# A minibinder for a GIN domain protein

The target is a putative auto-transporter adhesin head GIN domain-containing protein from Bacteroidota.

Target sequence: MQQMKQLILLLGLGLGVFSANAQNEKNLVFDANAEARMVSGFTAVEVSGAIDLFLSQGNEEAAAVSASSAEAIGRIRTEVKNGTLHIYFDGKGWNWKTWGNNKMKAYVTFKNLSRVEASGACNVKSTEAIKVPELKIQLSGASDYTGELQVGLLKLDASGASNVRVSGKADKLEVDASGACSIKAFDLKADYGKLDASGASNIRVTIQKELNAEASGGSNIYYRGEGMIRNISSSGGASVKRKTDE

Starting binder: DDNQKYRLDPVLFENGKVVIVITPFGWTKKEVKEELKEMVEYFKERPDKEYNVVIEAHDVKGGEISFEVDGETVTGKKLVKYLEKILELLD

The two are predicted to dock like this:
């Protein structure tokens, strides 16, 4: 019964579910260790503590978590507060030296999403395109985000040693990258871009209509597309350079 | 005081990468300080071992980064100095 409830939840979520009917582009992961969590009433997700987060957009809100042991699963908290689903590892009394060995995962289905935040050493991935009017993705620590987006406004805020790889379409793209971050968004077609890179960060974008870009420190901005340059500024060892399509 | 919460996410990887993020959610200042002190003692015993370190410590009031290290390779001795500076910022 416990395994069937977890399997049914994963199938019902459209996350972590494998299906013989899925085409090549929809490989869902079955996770026999997943434990359902009852969540509702959120439009934002915050994850921390070396947890891999798998996002799916659907008609219902749901969550499940897994880890390499039952004790670690029991320490993964899922709490909705003020419209934000918080997913974190309760590390009080845990041997912090073995934290990275827990193989922690969270599977979240949302109806609408306005913000995703990841900190610590979390990797966030969506398996299908996320279609929302506005989305803010905020990464810190050594966290990563990968996925396809169909959005009106996309805000990417990355710090630490965080990496972003996004594709799809945006009307407006705003990027603030600091520290040693990498933003790979050549496959995201954006009409308007406002880019700010500092530290040793790298930003790669495709802008179709209008670009504003600032780079400082040892950072680099590479842009493609036919967008009009409204403003480009660089200082220090930084650069802003056009890349031809390949 | 008790209405301001922190989170400490200390991750040590087998390859020697250390990621420490402090944010304003989850733990009390006292709980964060006690965990940081334990980490200080751990690295004091390994002063010459090298780590690749990422640290982001945010203040309690606005999420502004008050201390950061962006992937620097340092010895345990220097990592202790970073941790002690974070402890000072939490005072």
């Amino acid at each position: 019964m416990q395994q069937m409830k977890q399997l049914i939840l994963l199938l019902g979520l459209g996350l972590g579910v494998f299906s013989a009917n899925a085409q090549n582009e929809k490989n869902l992961v079955f996770d026999a260790n997943a434990e359902a969590r009852m969540v509702s009433g959120f439009t934002a997700v915050e994850v921390s503590g070396a947890i891999d987060l798998f996002l799916s957009q659907g008609n219902e809100e749901a969550a499940a978590v897994s880890a390499s042991s039952a004790e670690a699963i029991g320490r993964i908290r899922t709490e909705v507060k003020n419209g934000t689903l918080h997913i974190y590892f309760d590390g009080k009394g845990w041997n912090w030296k073995t934290w990275g060995n827990n193989k922690m995962k969270a599977y979240v289905t949302f109806k609408n999403l306005s913000r995703v935040e990841a900190s610590g050493a979390c990797n966030v991935k969506s398996t299908e395109a996320i279609k929302v009017p506005e989305l803010k993705i905020q990464l810190s620590g050594a966290s990563d985000y990968t996925g396809e987006l169909q959005v009106g406004l996309l805000k990417l805020d990355a710090s630490g040693a965080s990496n972003v790889r996004v594709s799809g379409k945006a009307d407006k793209l705003e990027v603030d990258a600091s520290g040693a971050c990498s933003i790979k968004a050549f496959d995201l077609k954006a009409d308007y871009g406002k880019l700010d890179a500092s530290g040793a960060s790298n930003i790669r974008v495709t802008i179709q209509k209008e670009l504003n870009a600032e780079a400082s420190g040892g950072s680099n901005i590479y842009y493609r597309g036919e967008g009009m340059i409204r403003n480009i500024s660089s200082s220090g060892g930084a650069s802003v350079k056009r890349k031809t399509d390949e | 005081d008790d209405n301001q919460k922190y989170r400490l996410d200390p991750v040590l990887f087998e390859n020697g990468k250390v990621v420490i993020v402090i944010t304003p959610f989850g733990w009390t200042k006292k709980e964060v300080k006690e965990e940081l002190k334990e980490m200080v003692e751990y690295f004091k015993e390994r002063p010459d071992k090298e780590y690749n370190v990422v640290i982001e410590a945010h203040d309690v009031k606005g999420g502004e980064i008050s201390f950061e290290v962006d992937g620097e390779t340092v010895t345990g001795k220097k990592l202790v100095k970073y941790l002690e500076k974070i402890l000072e910022l939490l005072d």

All structures and effects described here come from computation, not from experiment.

## The binder's sheet and first helix

Applied to the starting binder, our baseline, D9→H + L12→Y + F43→Y is predicted to be highly detrimental to binding. In the baseline's first strand, D9 hydrogen-bonds to the backbone of target G49, and L12 rests against target W96 and K97. F43, in the first helix, also meets that tryptophan. The mutant cannot be placed reliably on the target, and no single change can be blamed.

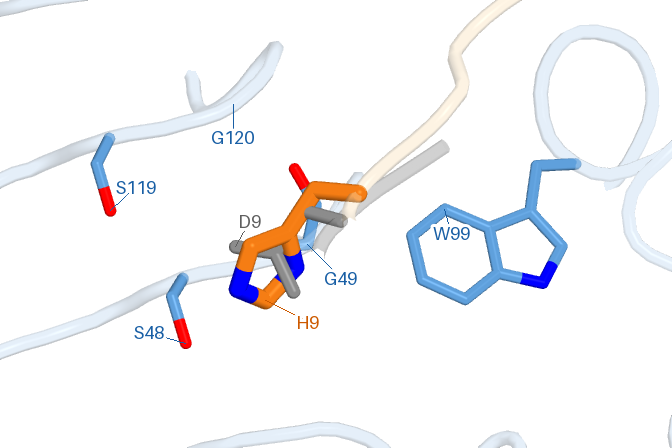
D9→H near target G49 and W99, with the old side chain gray, the new one orange and target residues blue. Dashes in these pictures mark polar contacts in a single prediction; the description keeps to bonds found in a majority of the models.

The binder bearing Y42→I is expected to engage the target less tightly than the baseline does. Y42 lies against target W96 and K97 from the first helix. The mutant has no dependable bound model, but a branched aliphatic group is plausibly a poor substitute for a flat ring beside tryptophan and lysine.

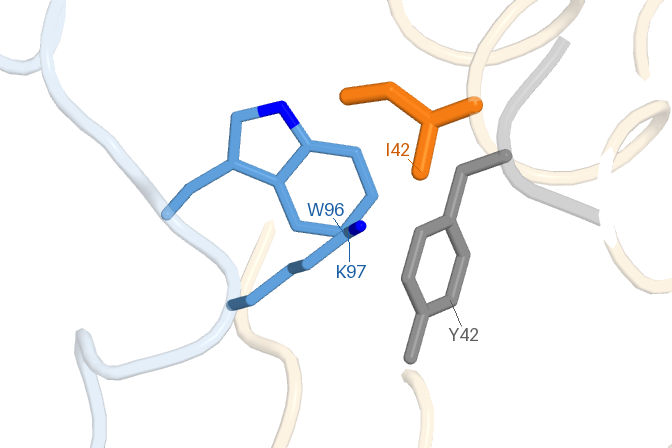
Y42→I beside target W96 and K97.

For E14→P, the predicted verdict is an equivalent binder. Either residue in this loop only grazes target N101. Binder F13 gains contact with target G100 without evident benefit, and the baseline stays.

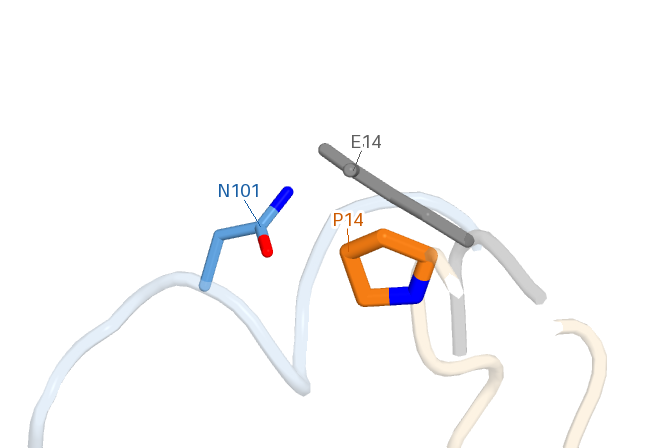
E14→P beside target N101.

In the second strand, V21→L is predicted to be neutral for binding. Leucine keeps valine's contact with target G120 and also reaches S119. Contacts added elsewhere may be offset by losses, including hydrogen bonds from binder D9 to target G49 and from binder E56 to target S159. We keep valine.

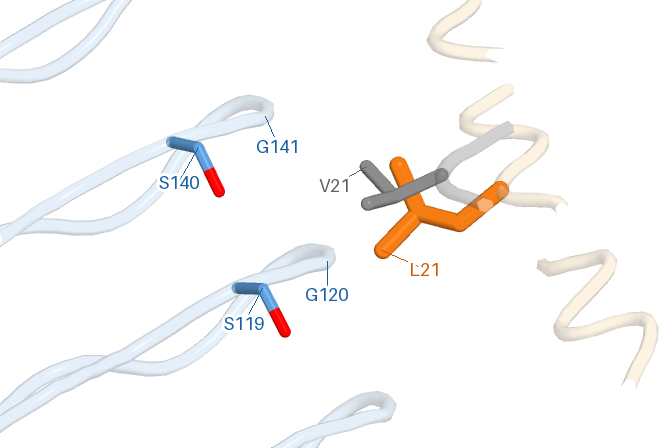
V21→L near target S119 and G120.

With R7→V, the binder is modelled to hold the target less tightly than the baseline does. R7, in the first strand, hydrogen-bonds to target S48 and leans on target Y88. The mutant's placement is uncertain, but valine's short, nonpolar side chain cannot supply that bond, which may explain the loss.

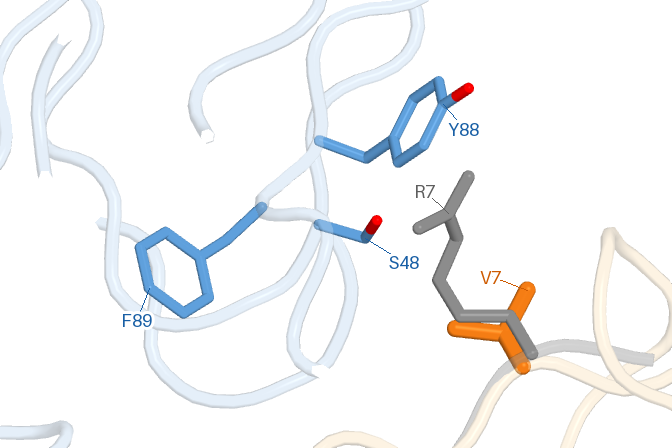
R7→V near target S48, Y88 and F89.

The computed verdict on E35→V is an improved binder. Glutamate in the first helix only brushes target W96, whereas valine settles against it. A nonpolar group probably suits the indole ring better than a charge does. Although binder F25 loses contact with target Y88, this mutant becomes the baseline.

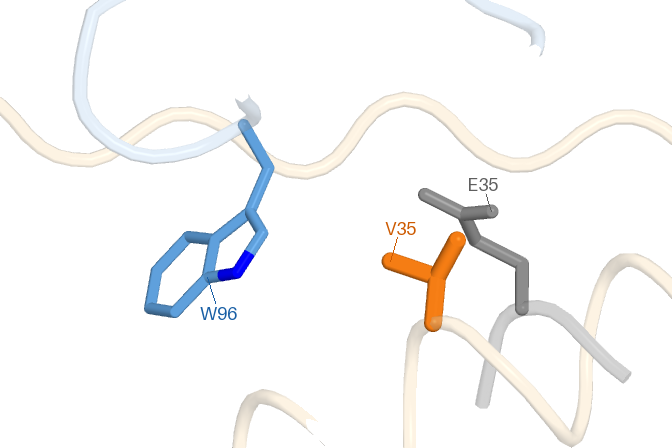
E35→V beside target W96.

## The first two strands and nearby loops

Applied to this new baseline, K17→W is predicted to be detrimental to binding. Lysine in the second strand skims target A142, and tryptophan merely skims target A161 instead. These marginal contacts do not explain the decline.

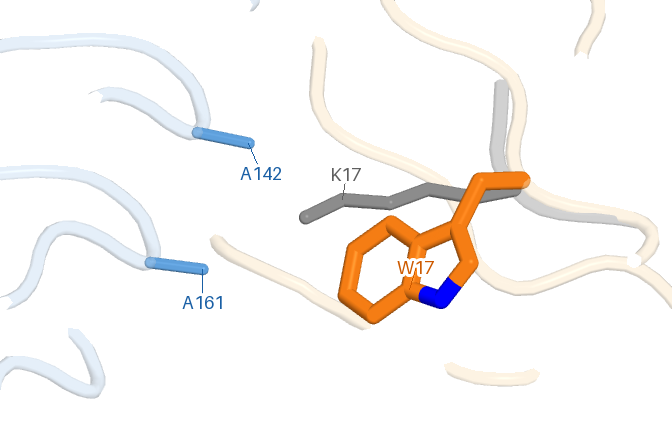
K17→W near target A142 and A161.

The binder bearing R7→H + L8→F + F25→G is predicted to engage the target more tightly than the baseline does. Histidine preserves the hydrogen bond to target S48, which valine could not offer. Its strand neighbour F8, like leucine before it, only grazes target W99, and loop position 25 makes no lasting contact with either residue in place. Binder L12 gains a backbone-to-backbone hydrogen bond with target G100, suggesting a better-seated strand. We cannot apportion the credit, and all three changes enter the baseline.

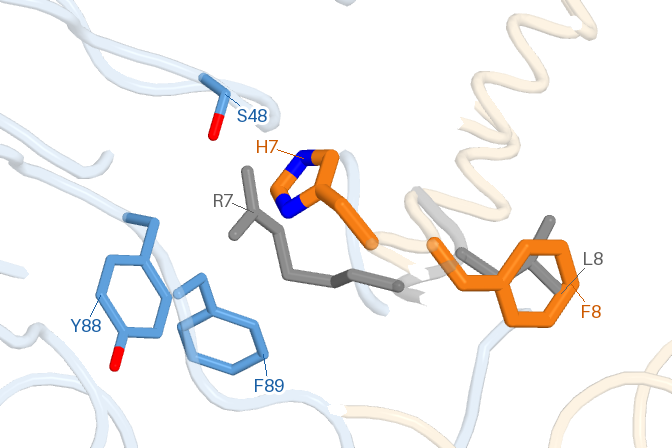
R7→H + L8→F near target S48, Y88 and F89.

For D9→I + E14→T + E31→D, the predicted verdict is an impaired binder. Isoleucine touches target G49 and G120 but gives up the hydrogen bond to G49 and the contact with W99. Threonine in the loop largely withdraws from target N101. In the helix, the shorter aspartate loses glutamate's salt bridge to target K92. The backbone bond from binder L12 to target G100 also disappears. Any of these losses could matter.

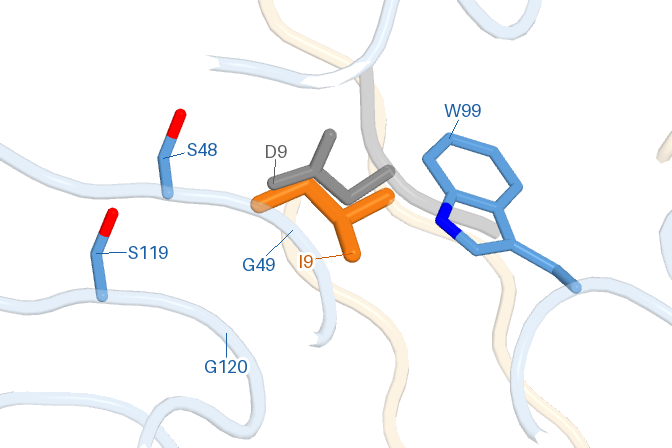
D9→I near target G49, W99 and G120.

On its own, D9→W is predicted to be highly detrimental to binding. Tryptophan retains contact with target G49 and W99 and adds S48 and G120, but the hydrogen bond to the G49 backbone is gone. Glycine leaves its backbone accessible to a polar partner, and extra bulk apparently cannot replace that pairing.

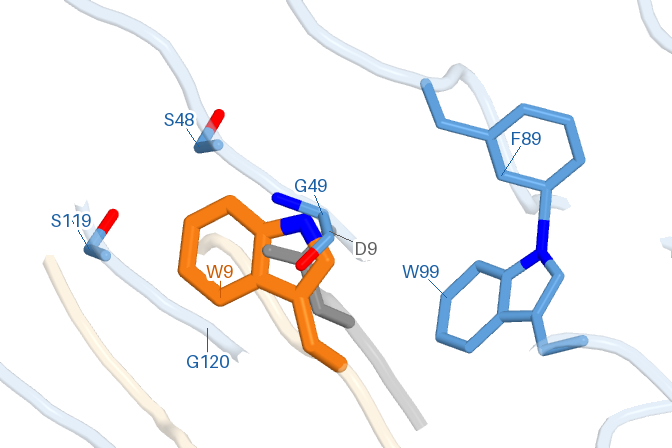
D9→W among target S48, G49, W99 and G120.

## Around the target's tryptophan-bearing loop

The binder bearing Y42→Q is expected to hold the target far less tightly than the baseline does. Glutamine still reaches target W96 and K97, but contacts shift elsewhere. Despite some gains, binder V11 loses target W99, and binder L12 and F13 lose their links to target G100. Since isoleucine also fares poorly here, the aromatic ring seems important.

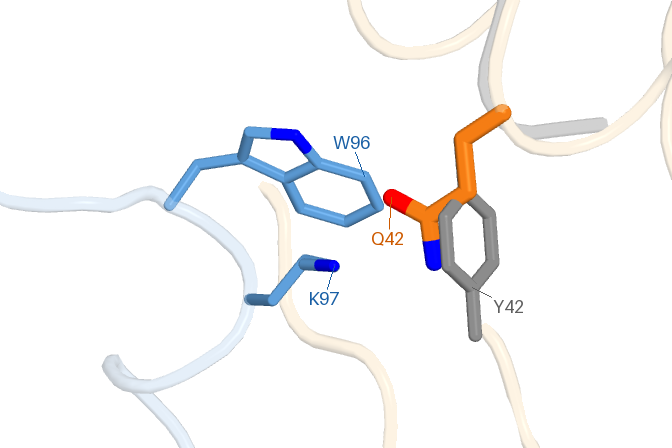
Y42→Q beside target W96 and K97.

The computed verdict on W27→Q is a severely impaired binder. This loop tryptophan lies against target G91 and K92, while glutamine finds no stable partner. Binder G26 loses its backbone hydrogen bond to K92, binder E31 loses its packing there, and binder D9 loses its bond to target G49. The broad ring may brace this whole region.

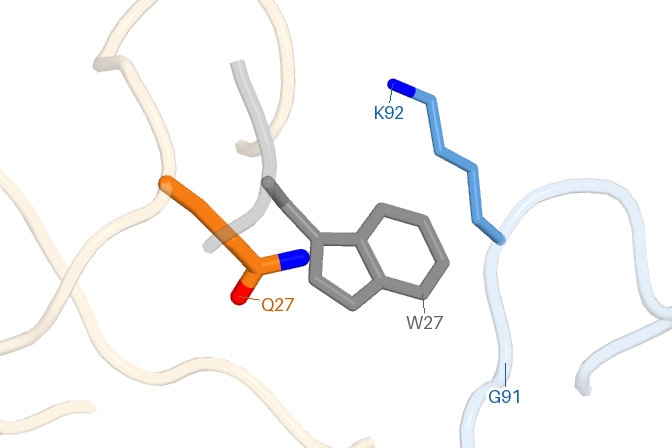
W27→Q beside target G91 and K92.

Back in the first strand, D9→E is predicted to be beneficial for binding. Glutamate keeps the hydrogen bond to target G49 and the contact with target W99, though it no longer presses against G49. No added contact explains the gain; perhaps the longer side chain presents the same carboxylate with less strain. E9 joins the baseline.

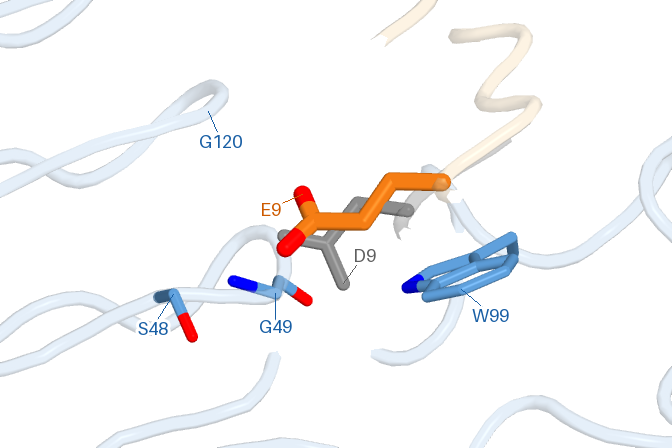
D9→E near target S48, G49 and W99.

With V11→M + F13→N + V21→S, the binder is modelled to engage the target far less tightly than the baseline does. In the first strand, methionine keeps target W99 and adds A121, while asparagine keeps target G100 but loses A121. In the second, serine gives up a faint contact with target G120. Binder E9 gains a hydrogen bond to target S48, but binder E14 and V19 lose packing. Placing polar groups against a glycine- and alanine-rich surface may be the cost, though no change is isolated.

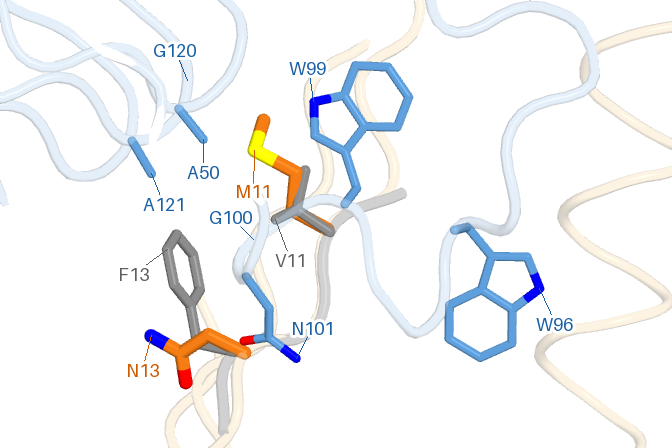
V11→M + F13→N near target W99, G100 and A121.

For M39→S, the predicted verdict is an impaired binder. Both residues contact target W96 from the first helix, but small, polar serine presumably covers the ring less well. Methionine stays.

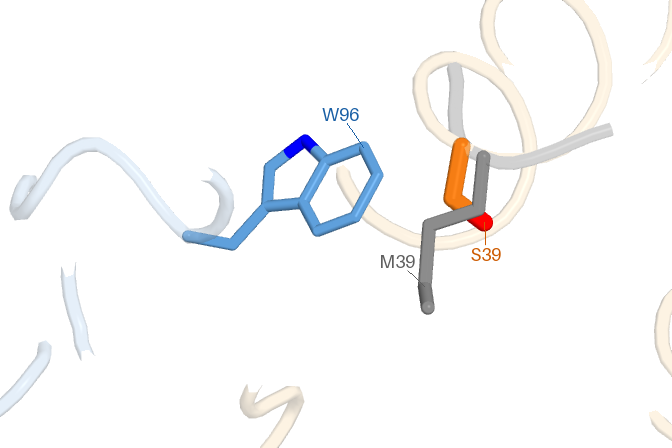
M39→S beside target W96.

## The whole interface

The best design carries R7→H + L8→F + D9→E + F25→G + E35→V. It is predicted to bind far better than the start, and its interface is modelled with confidence.

Final binder: DDNQKYHFEPVLFENGKVVIVITPGGWTKKEVKEVLKEMVEYFKERPDKEYNVVIEAHDVKGGEISFEVDGETVTGKKLVKYLEKILELLD

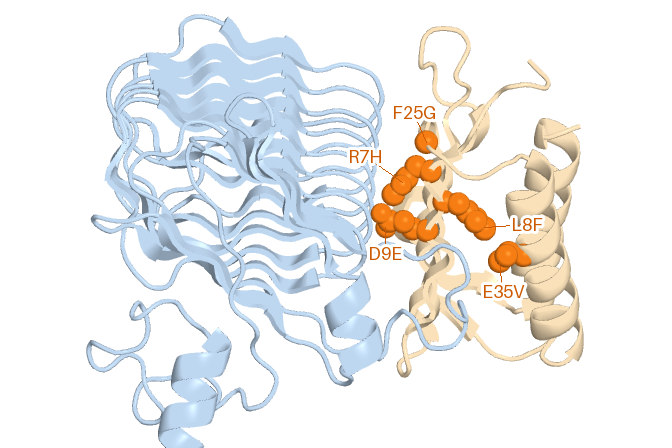
The final complex, with the target pale blue, the binder pale orange and side chains that differ from the start as orange spheres.

The predictions favor a hydrophobic cradle for target W96, built from binder P10, L12, V35, M39, Y42 and F43. Single changes support valine over glutamate at 35, methionine over serine at 39 and an aromatic ring at 42. Around target K92, they favor keeping binder W27, accompanied in the model by a backbone hydrogen bond from G26 and a salt bridge from E31.

Along the binder's first strand, the predictions favor a carboxylate at 9, preferably glutamate, for the target G49 backbone, and a hydrogen-bonding side chain at 7 for target S48. Support for keeping binder 13 and 21 nonpolar, and for the full length of E31, is less direct because it comes from combined changes. Avoid tryptophan at binder 9 or 17, and avoid trading the large side chains at 27, 39 and 42 for smaller polar ones.